# Design review: a nanobody against an RNA polymerase alpha C-terminal domain protein

The starting design was a nanobody (VHH) modelled against an RNA polymerase alpha subunit C-terminal domain-containing protein from Bosea. All structures and binding outcomes here were computed, with none measured in the lab.

Target sequence: MPHRLPRVARNVLLHGRYAHVGGRSLKQRGQKLSEIAAAYSLGELLEEPGIGLTRAREIEAWLNLQGLGLRPAVPIAMTASAPANLGG

Starting nanobody: QVQLVESGGGLVQAGGSLRLSCAASGSISNVDMMGWYRQAPGKQRELVAAITPSGKTNYADSVKGRFTISRDNAKNTVYLQMNSLKPGDTAVYYCNLELRRGGIDVEYWGQGTQVTVSS

The predicted pose of the binder on its target:
């Protein structure tokens, strides 16, 4: 399977919010793009310039092919969850 | 302690419009995203529109040009204006809030509001 990121996505990871997770040099960061990407929540990734929902989904799919994912969020307040018709 | 209260769903003819609202109550800080997901019967829940703290908006390709997400920061409320509705937009729409607390990300969900688009 191809594990290639588009240039825009790669550049965001190398220079963005969590680039330091990959190391101090561009070469080190280039070797740890998946670790850098996995540090983002979805909202944080969408904040990066040039990253819309399509690009964010591409990055997430690329991580998923490696058995990884974006930083997860814990669901809270499921008390306002199921409608009464589910026997709740 | 955040609650999300959704409103604005209903039955509408194809080509029509609806405006959804989601008001967040309680103390919120460190918001990463507010957004609208939808889930139709037999399908996985999908993110259709999101707005970030800087005000940047994001849309699924299936709704671009028809849906508009917006935010009123003073009221902690997010809106989804849905125009040119199609039967394929029929789903339960859920408001979602992602924020970071105590070094972890948490998310809150509304109860959902039904949108039904008849042909």
């Amino acid at each position: 399977m191809p594990h290639r990121l588009p240039r825009v996505a790669r550049n965001v990871l190398l220079h963005g919010r969590y680039a330091h997770v990959g190391g101090r040099s561009l070469k080190q960061r280039g070797q740890k793009l998946s670790e850098i990407a996995a540090a983002y929540s979805l909202g944080e990734l969408l904040e990066e310039p040039g990253i819309g929902l399509t690009r964010a989904r591409e990055i997430e799919a690329w991580l998923n092919l490696q058995g990884l994912g974006l930083r997860p969020a814990v669901p809270i307040a499921m008390t306002a969850s199921a409608p009464a018709n589910l026997g709740g | 302690q955040v609650q999300l209260v959704e409103s604005g769903g209903g039955l509408v003819q194809a080509g029509g419009s609806l405006r959804l609202s989601c008001a967040a109550s309680g103390s919120i800080s460190n918001v990463d995203m507010m957004g609208w997901y939808r889930q139709a019967p037999g399908k996985q829940r999908e993110l259709v529109a999101a707005i970030t703290p800087s005000g940047k908006t994001n849309y699924a390709d299936s709704v671009k040009g028809r849906f508009t997400i917006s935010r009123d920061n003073a009221k902690n409320t997010v809106y989804l204006q849905m125009n040119s509705l199609k039967p394929g937009d029929t789903a339960v729409y859920y408001c979602n809030l992602e924020l970071r607390r105590g070094g972890i990300d948490v998310e809150y969900w509304g109860q959902g509001t039904q949108v039904t688009v008849s042909s």

Numbering is sequential along each chain, with no antibody scheme applied.

The nanobody sat across two patches. Its CDR1 and CDR2 met the helix around target L42 to E47: binder M33 rested against target L42 and G43, while binder T52 and S54 hydrogen-bonded to target E47. Its CDR3 ran alongside the target strand, pairing backbones with target V74 and I76, and binder D105 formed a salt bridge with target R71.

Each step mutated the baseline, the best design up to that point. Mutations always refer to the binder.

## 1. N58F

N58F came out far behind in the prediction. The CDR2 asparagine had rested against target L46, and with phenylalanine the model found no reliable placement for the nanobody. A ring might seem a natural partner for leucine, but this one may have been too bulky.

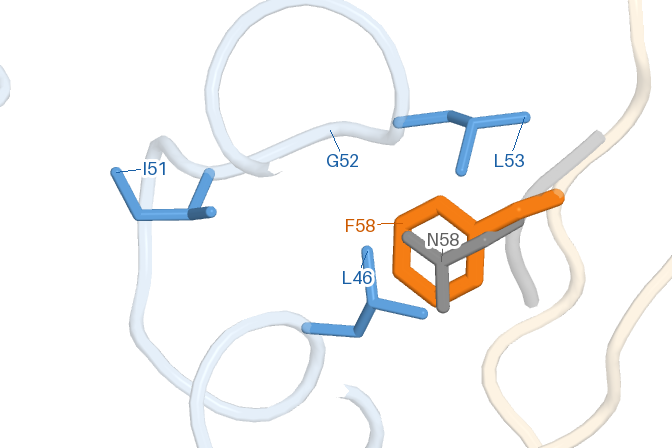
N58F near target L46 and L53, with the old side chain gray, the new one orange and target residues blue. Only one of the repeated predictions is pictured each time, with dashes for its possible hydrogen bonds; the text counts only contacts that most of the models share.

## 2. E107P

Predicted binding was weaker with E107P. The CDR3 glutamate had touched target A73 and P75 and made backbone hydrogen bonds with target V74 and I76. Proline touched target A73 and V74 but lost those bonds. Lacking a backbone NH, it was probably a poor fit for strand pairing.

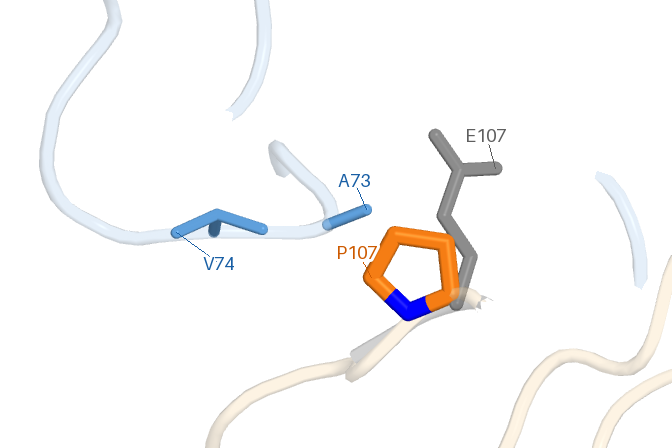
E107P beside target A73 and V74, with the old binder laid onto the new pose.

## 3. E98Y + R100I + D105F + Y108L

These CDR3 mutations made predicted binding much weaker. Binder Y98 reached target A73, and binder L108 kept the contact with target I76. Binder F105 lay against target S41, R71, P72 and A73 but gave up the salt bridge, while binder I100 had no lasting contact. Losing the charged side chains near target R71 may have hurt, though no single mutation was isolated.

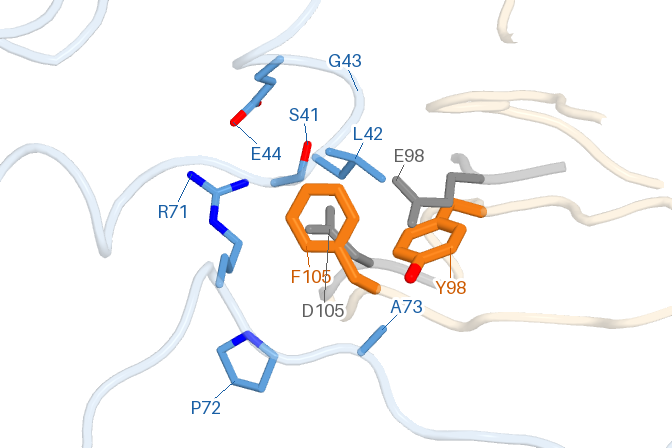
D105F and E98Y near target S41 to E44 and R71 to A73.

## 4. S54R + Y59F + D105E + V106R

This combination fell far behind in the prediction and yielded no dependable complex. Binder S54 had hydrogen-bonded to target E47, binder D105 had paired with target R71, and binder V106 had touched target I76; binder Y59 only grazed target L53. Longer side chains may have disturbed both patches at once.

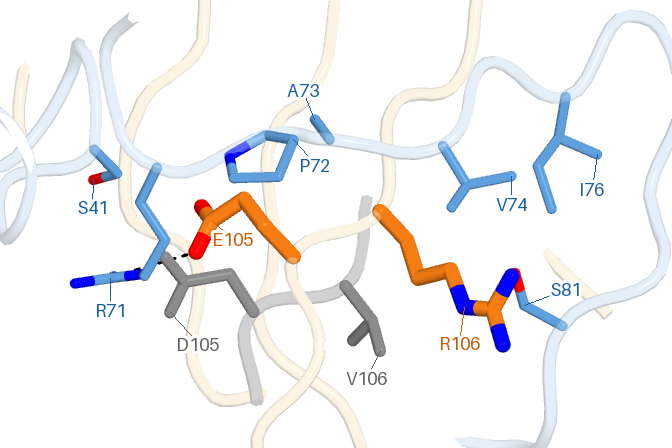
D105E and V106R near target R71, V74 and I76.

## 5. T52K + V106R

Predicted binding was again much weaker, and the nanobody's position became uncertain. Binder T52 had nestled against target L46 and E47, hydrogen-bonding to the latter. Lysine complemented that glutamate in charge but may not have fitted. Arginine also replaced the hydrophobic valine beside target I76, so either mutation could have been responsible.

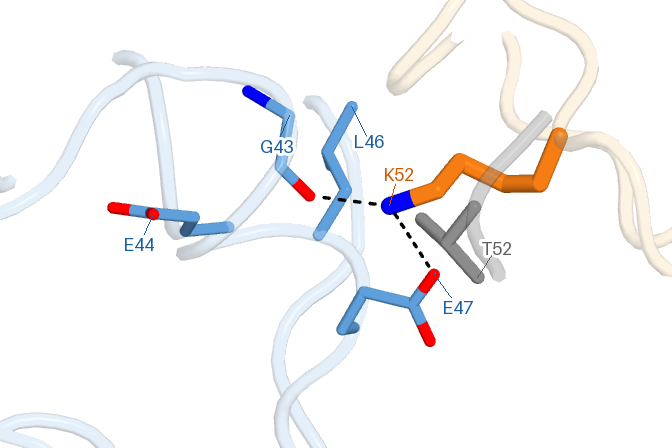
T52K near target G43, E44, L46 and E47.

## 6. M33H

M33H alone put the design far behind in the prediction. The CDR1 methionine had covered target L42 and G43, and histidine gave no trustworthy binding arrangement. A polar ring probably suited this nonpolar spot poorly.

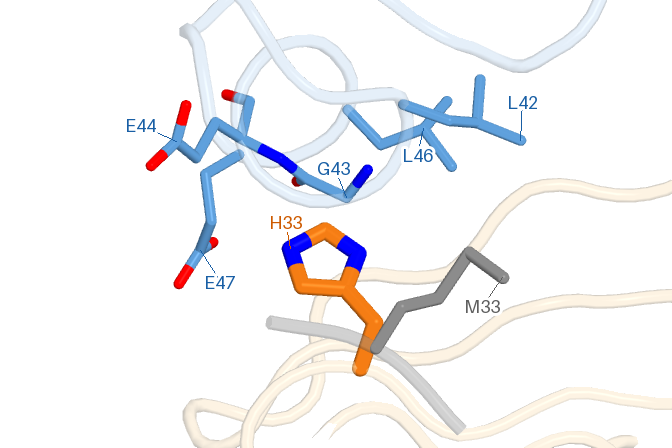
M33H near target L42, G43 and L46, with the variant laid onto the earlier design's pose.

## 7. D32N + S54Y + N58Y + Y59L

Together these gave much weaker predicted binding, with no settled pose. D32N removed a negative charge near target E44, but S54Y replaced a small hydrogen-bonding partner of target E47, and N58Y put another large ring beside target L46. The result was consistent with step 1, although the individual effects could not be separated.

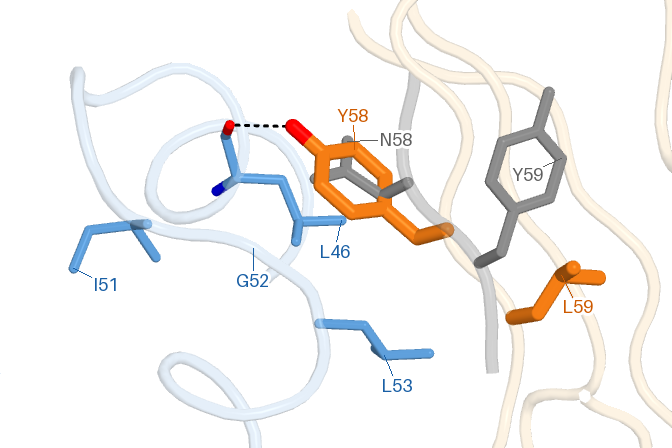
N58Y and Y59L near target L46, I51, G52 and L53.

## 8. D32S + M33F

Predicted binding was essentially unchanged, and the baseline stayed. Binder S32 shed the charge near target E44 and only brushed target G43. Binder F33 kept the contacts with target L42 and G43 and added L46, while binder E98 gained contact with target A73. Set against step 6, this suggested that position 33 could accept a ring if it was hydrophobic.

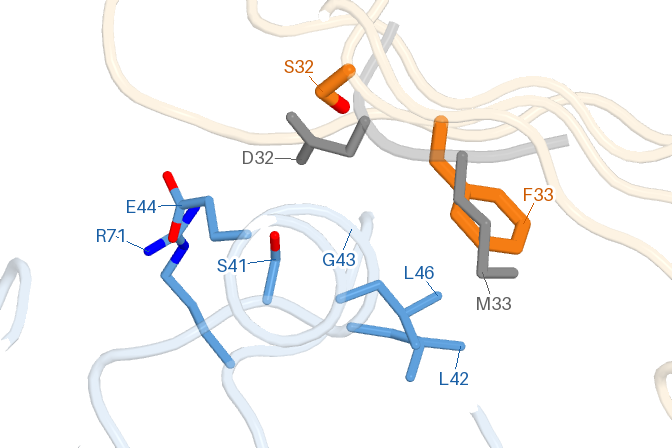
M33F and D32S near target L42, G43, E44 and L46.

## 9. E98N + L99Q

This CDR3 pair came out ahead in the prediction and became the baseline. Binder E98 had only skimmed target S41, L42 and G43, binder L99 had made no persistent contact, and neither replacement made one. The contacts did not explain the gain; a change in loop shape or charge was possible.

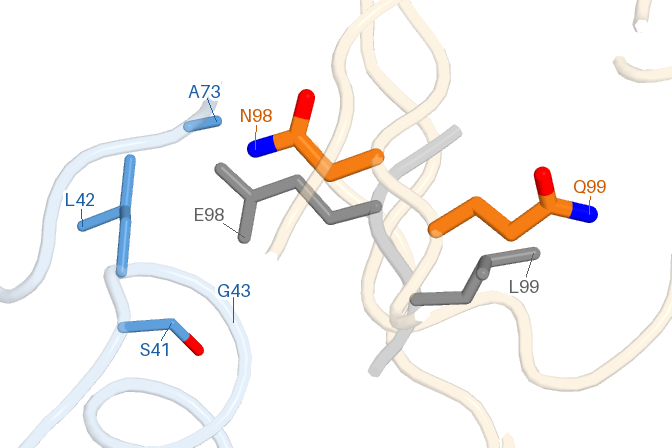
E98N and L99Q near target S41, L42, G43 and A73.

## 10. D105Q + V106L

The pair finished about level in the prediction and was not kept. Binder Q105 traded the salt bridge with target R71 for a hydrogen bond and extended its backbone pairing to target P72. Binder L106 still touched target I76. Elsewhere, binder R100 gained contact with target R71, and binder E107 lost target P75. A neutral polar side chain apparently could stand in for the aspartate.

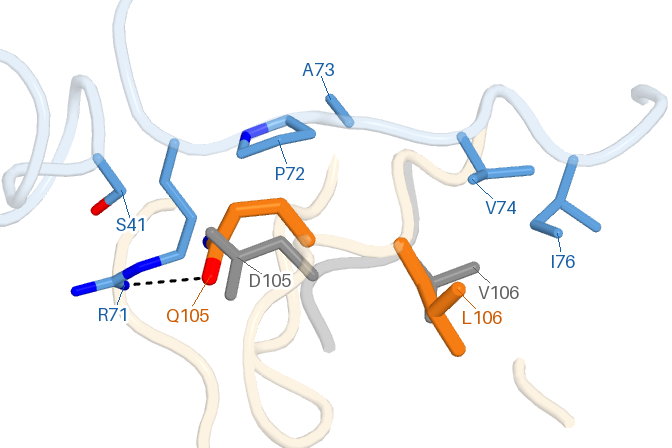
D105Q and V106L near target R71, P72, V74 and I76.

## 11. D32G + N98T + D105L + V106P

Predicted binding was far weaker, and the complex could not be modelled with confidence. In the baseline, binder D32 had hydrogen-bonded to target S41, which a glycine side chain could not do. Leucine at 105 offered target R71 no polar partner, and proline beside target I76 may have distorted the strand. Any of these could have contributed.

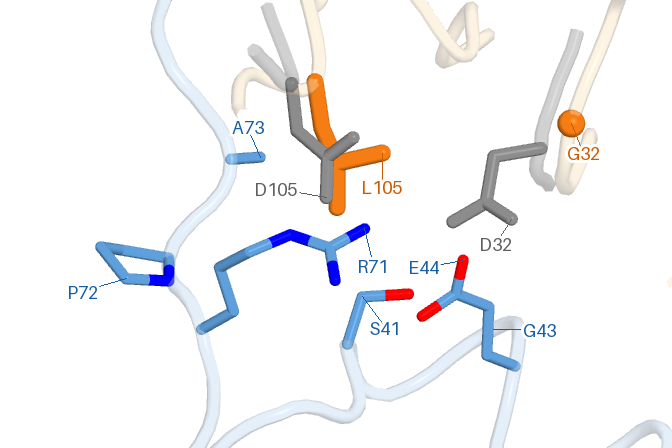
D105L and D32G near target S41, E44 and R71.

## 12. P53V + R100D + E107D + Y108W

This set landed far behind in the prediction, without a reliable docking. Binder P53 had touched target E47, and binder E107 and Y108 had lined the target strand. R100D replaced a like charge near target R71 with an opposite one, but any benefit did not rescue the combination. The cause remained unresolved.

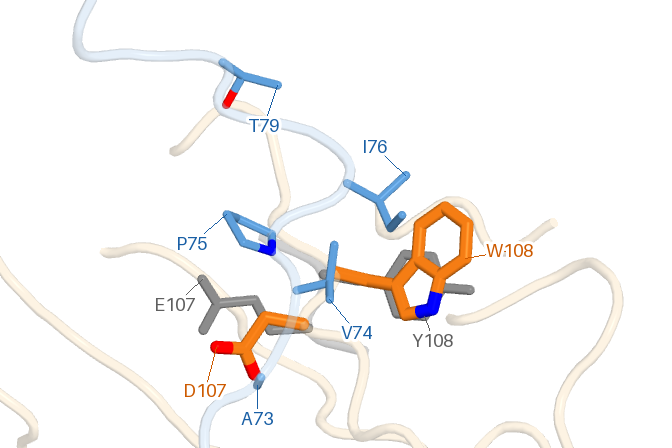
E107D and Y108W along target A73 to I76.

## 13. N58H

N58H weakened predicted binding, though less than phenylalanine had in step 1. Histidine kept the contact with target L46 and added a hydrogen bond to its backbone, but binder K56 lost its side-on contact with that leucine. Every ring tried at position 58 came in a design that fell behind, suggesting limited room.

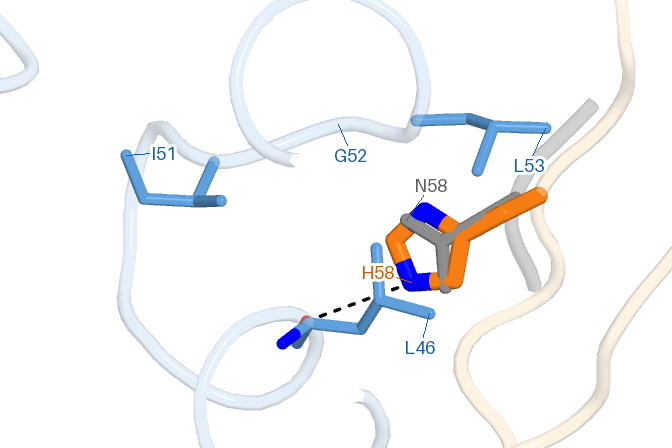
N58H beside target L46, I51, G52 and L53.

## 14. R100W

With R100W, predicted binding was much weaker. The CDR3 arginine had sat near target R71, an apparently unfavorable pairing of positive charges, and tryptophan made only glancing contact there. These contacts did not account for the drop, but the arginine seemed to matter despite its neighbor.

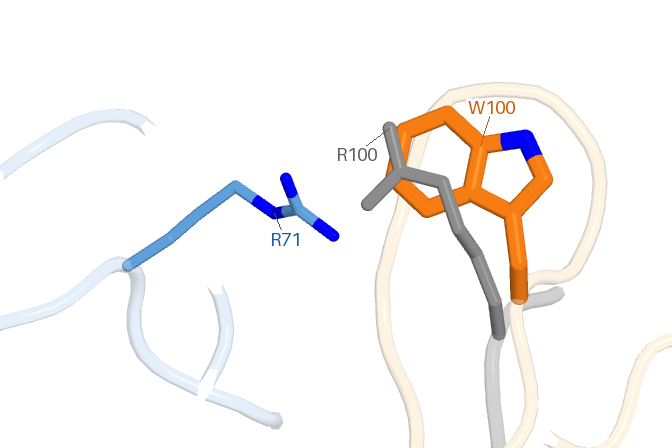
R100W near target R71.

## 15. E107S

E107S gave stronger predicted binding and was carried forward. In this baseline, the glutamate had touched target A73 and P75 but paired its backbone only with V74. Serine dropped the P75 contact and bonded to both target V74 and I76, while binder D32 gained a hydrogen bond to the backbone of target G43. A small neutral residue that retained its NH, unlike proline, may have let the strands pair more closely.

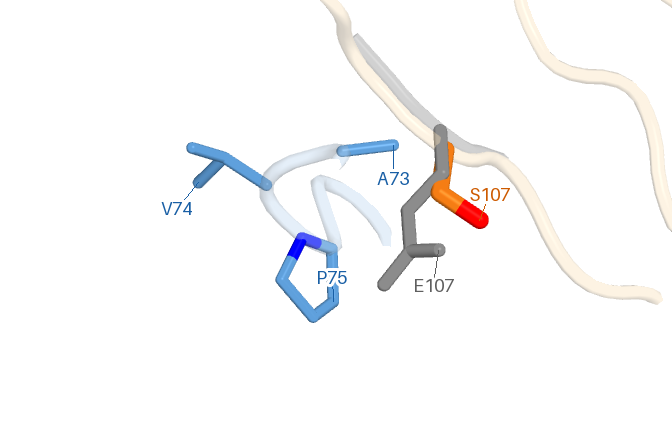
E107S beside target A73, V74 and P75.

## 16. K56I

K56I came out behind in the prediction. The CDR2 lysine had touched target L46 and E47 and hydrogen-bonded to the backbone of target L46, E48 and I51. Isoleucine retained only the E47 contact. The lysine's amine had probably been valuable for engaging carbonyls at the end of the helix.

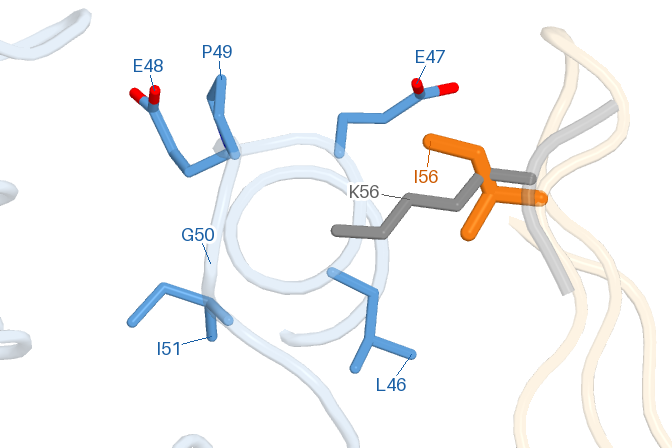
K56I near target L46, E47, E48 and I51.

## 17. D32L + P53G + N98L + V106Y

This combination came out ahead in the prediction and became the baseline. Binder L32 gave up the hydrogen bonds to target S41 and G43 but removed the like charge near target E44; it and binder L98 touched the target only lightly. Binder G53 made a backbone hydrogen bond to target E47, and binder Y106 covered target V74 as well as I76.

Nearby, binder R100 and G103 engaged target R71, and binder W109 paired backbones with target I76, although binder S107 lost target A73. Longer strand pairing may have helped, but no one mutation could be credited.

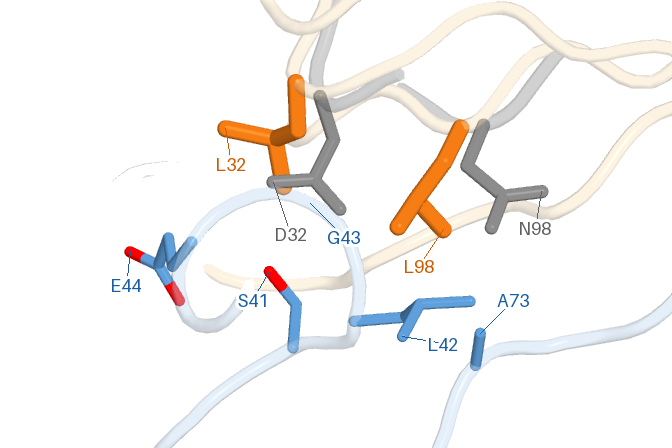
D32L and N98L near target S41 to E44 and A73.

## The resulting design

The step 17 design was the best overall, with a confidently modelled interface and much stronger predicted binding than the start. It carried D32L + P53G + E98L + L99Q + V106Y + E107S.

Final nanobody: QVQLVESGGGLVQAGGSLRLSCAASGSISNVLMMGWYRQAPGKQRELVAAITGSGKTNYADSVKGRFTISRDNAKNTVYLQMNSLKPGDTAVYYCNLLQRRGGIDYSYWGQGTQVTVSS

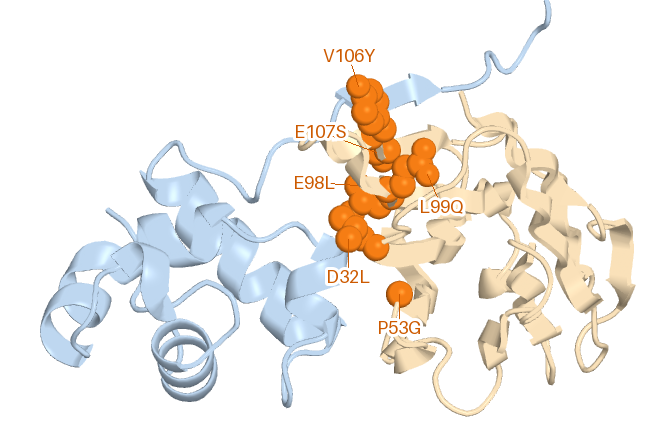
The whole final complex, with the target pale blue, the binder pale orange and side chains that differ from the start as orange spheres.

## What this target wants from a binder

At the helix, the predictions favor a hydrophobic residue at binder 33 over target L42 and G43, and small hydroxyl side chains at binder 52 and 54 for target E47. They also favor lysine at binder 56 for the target backbone and a compact asparagine at binder 58 beside target L46.

Along the strand, they favor backbone pairing from binder 105, 107 and 109 to target V74, I76 and M78. That went with serine at binder 107 and hydrophobic or aromatic side chains at binder 106 and 108 against target I76. Target R71 was served by aspartate or glutamine at binder 105. Binder R100 is worth keeping: in the final model it formed a salt bridge with target E44, despite lying near target R17 and R71.

The predictions argue against histidine at binder 33, isoleucine at 56, rings at 58, tryptophan at 100 and proline at 107. Bulky residues at binder 52 or 54, arginine or proline at 106 and nonpolar residues at 105 also appeared only in designs that fell behind, though never as lone mutations.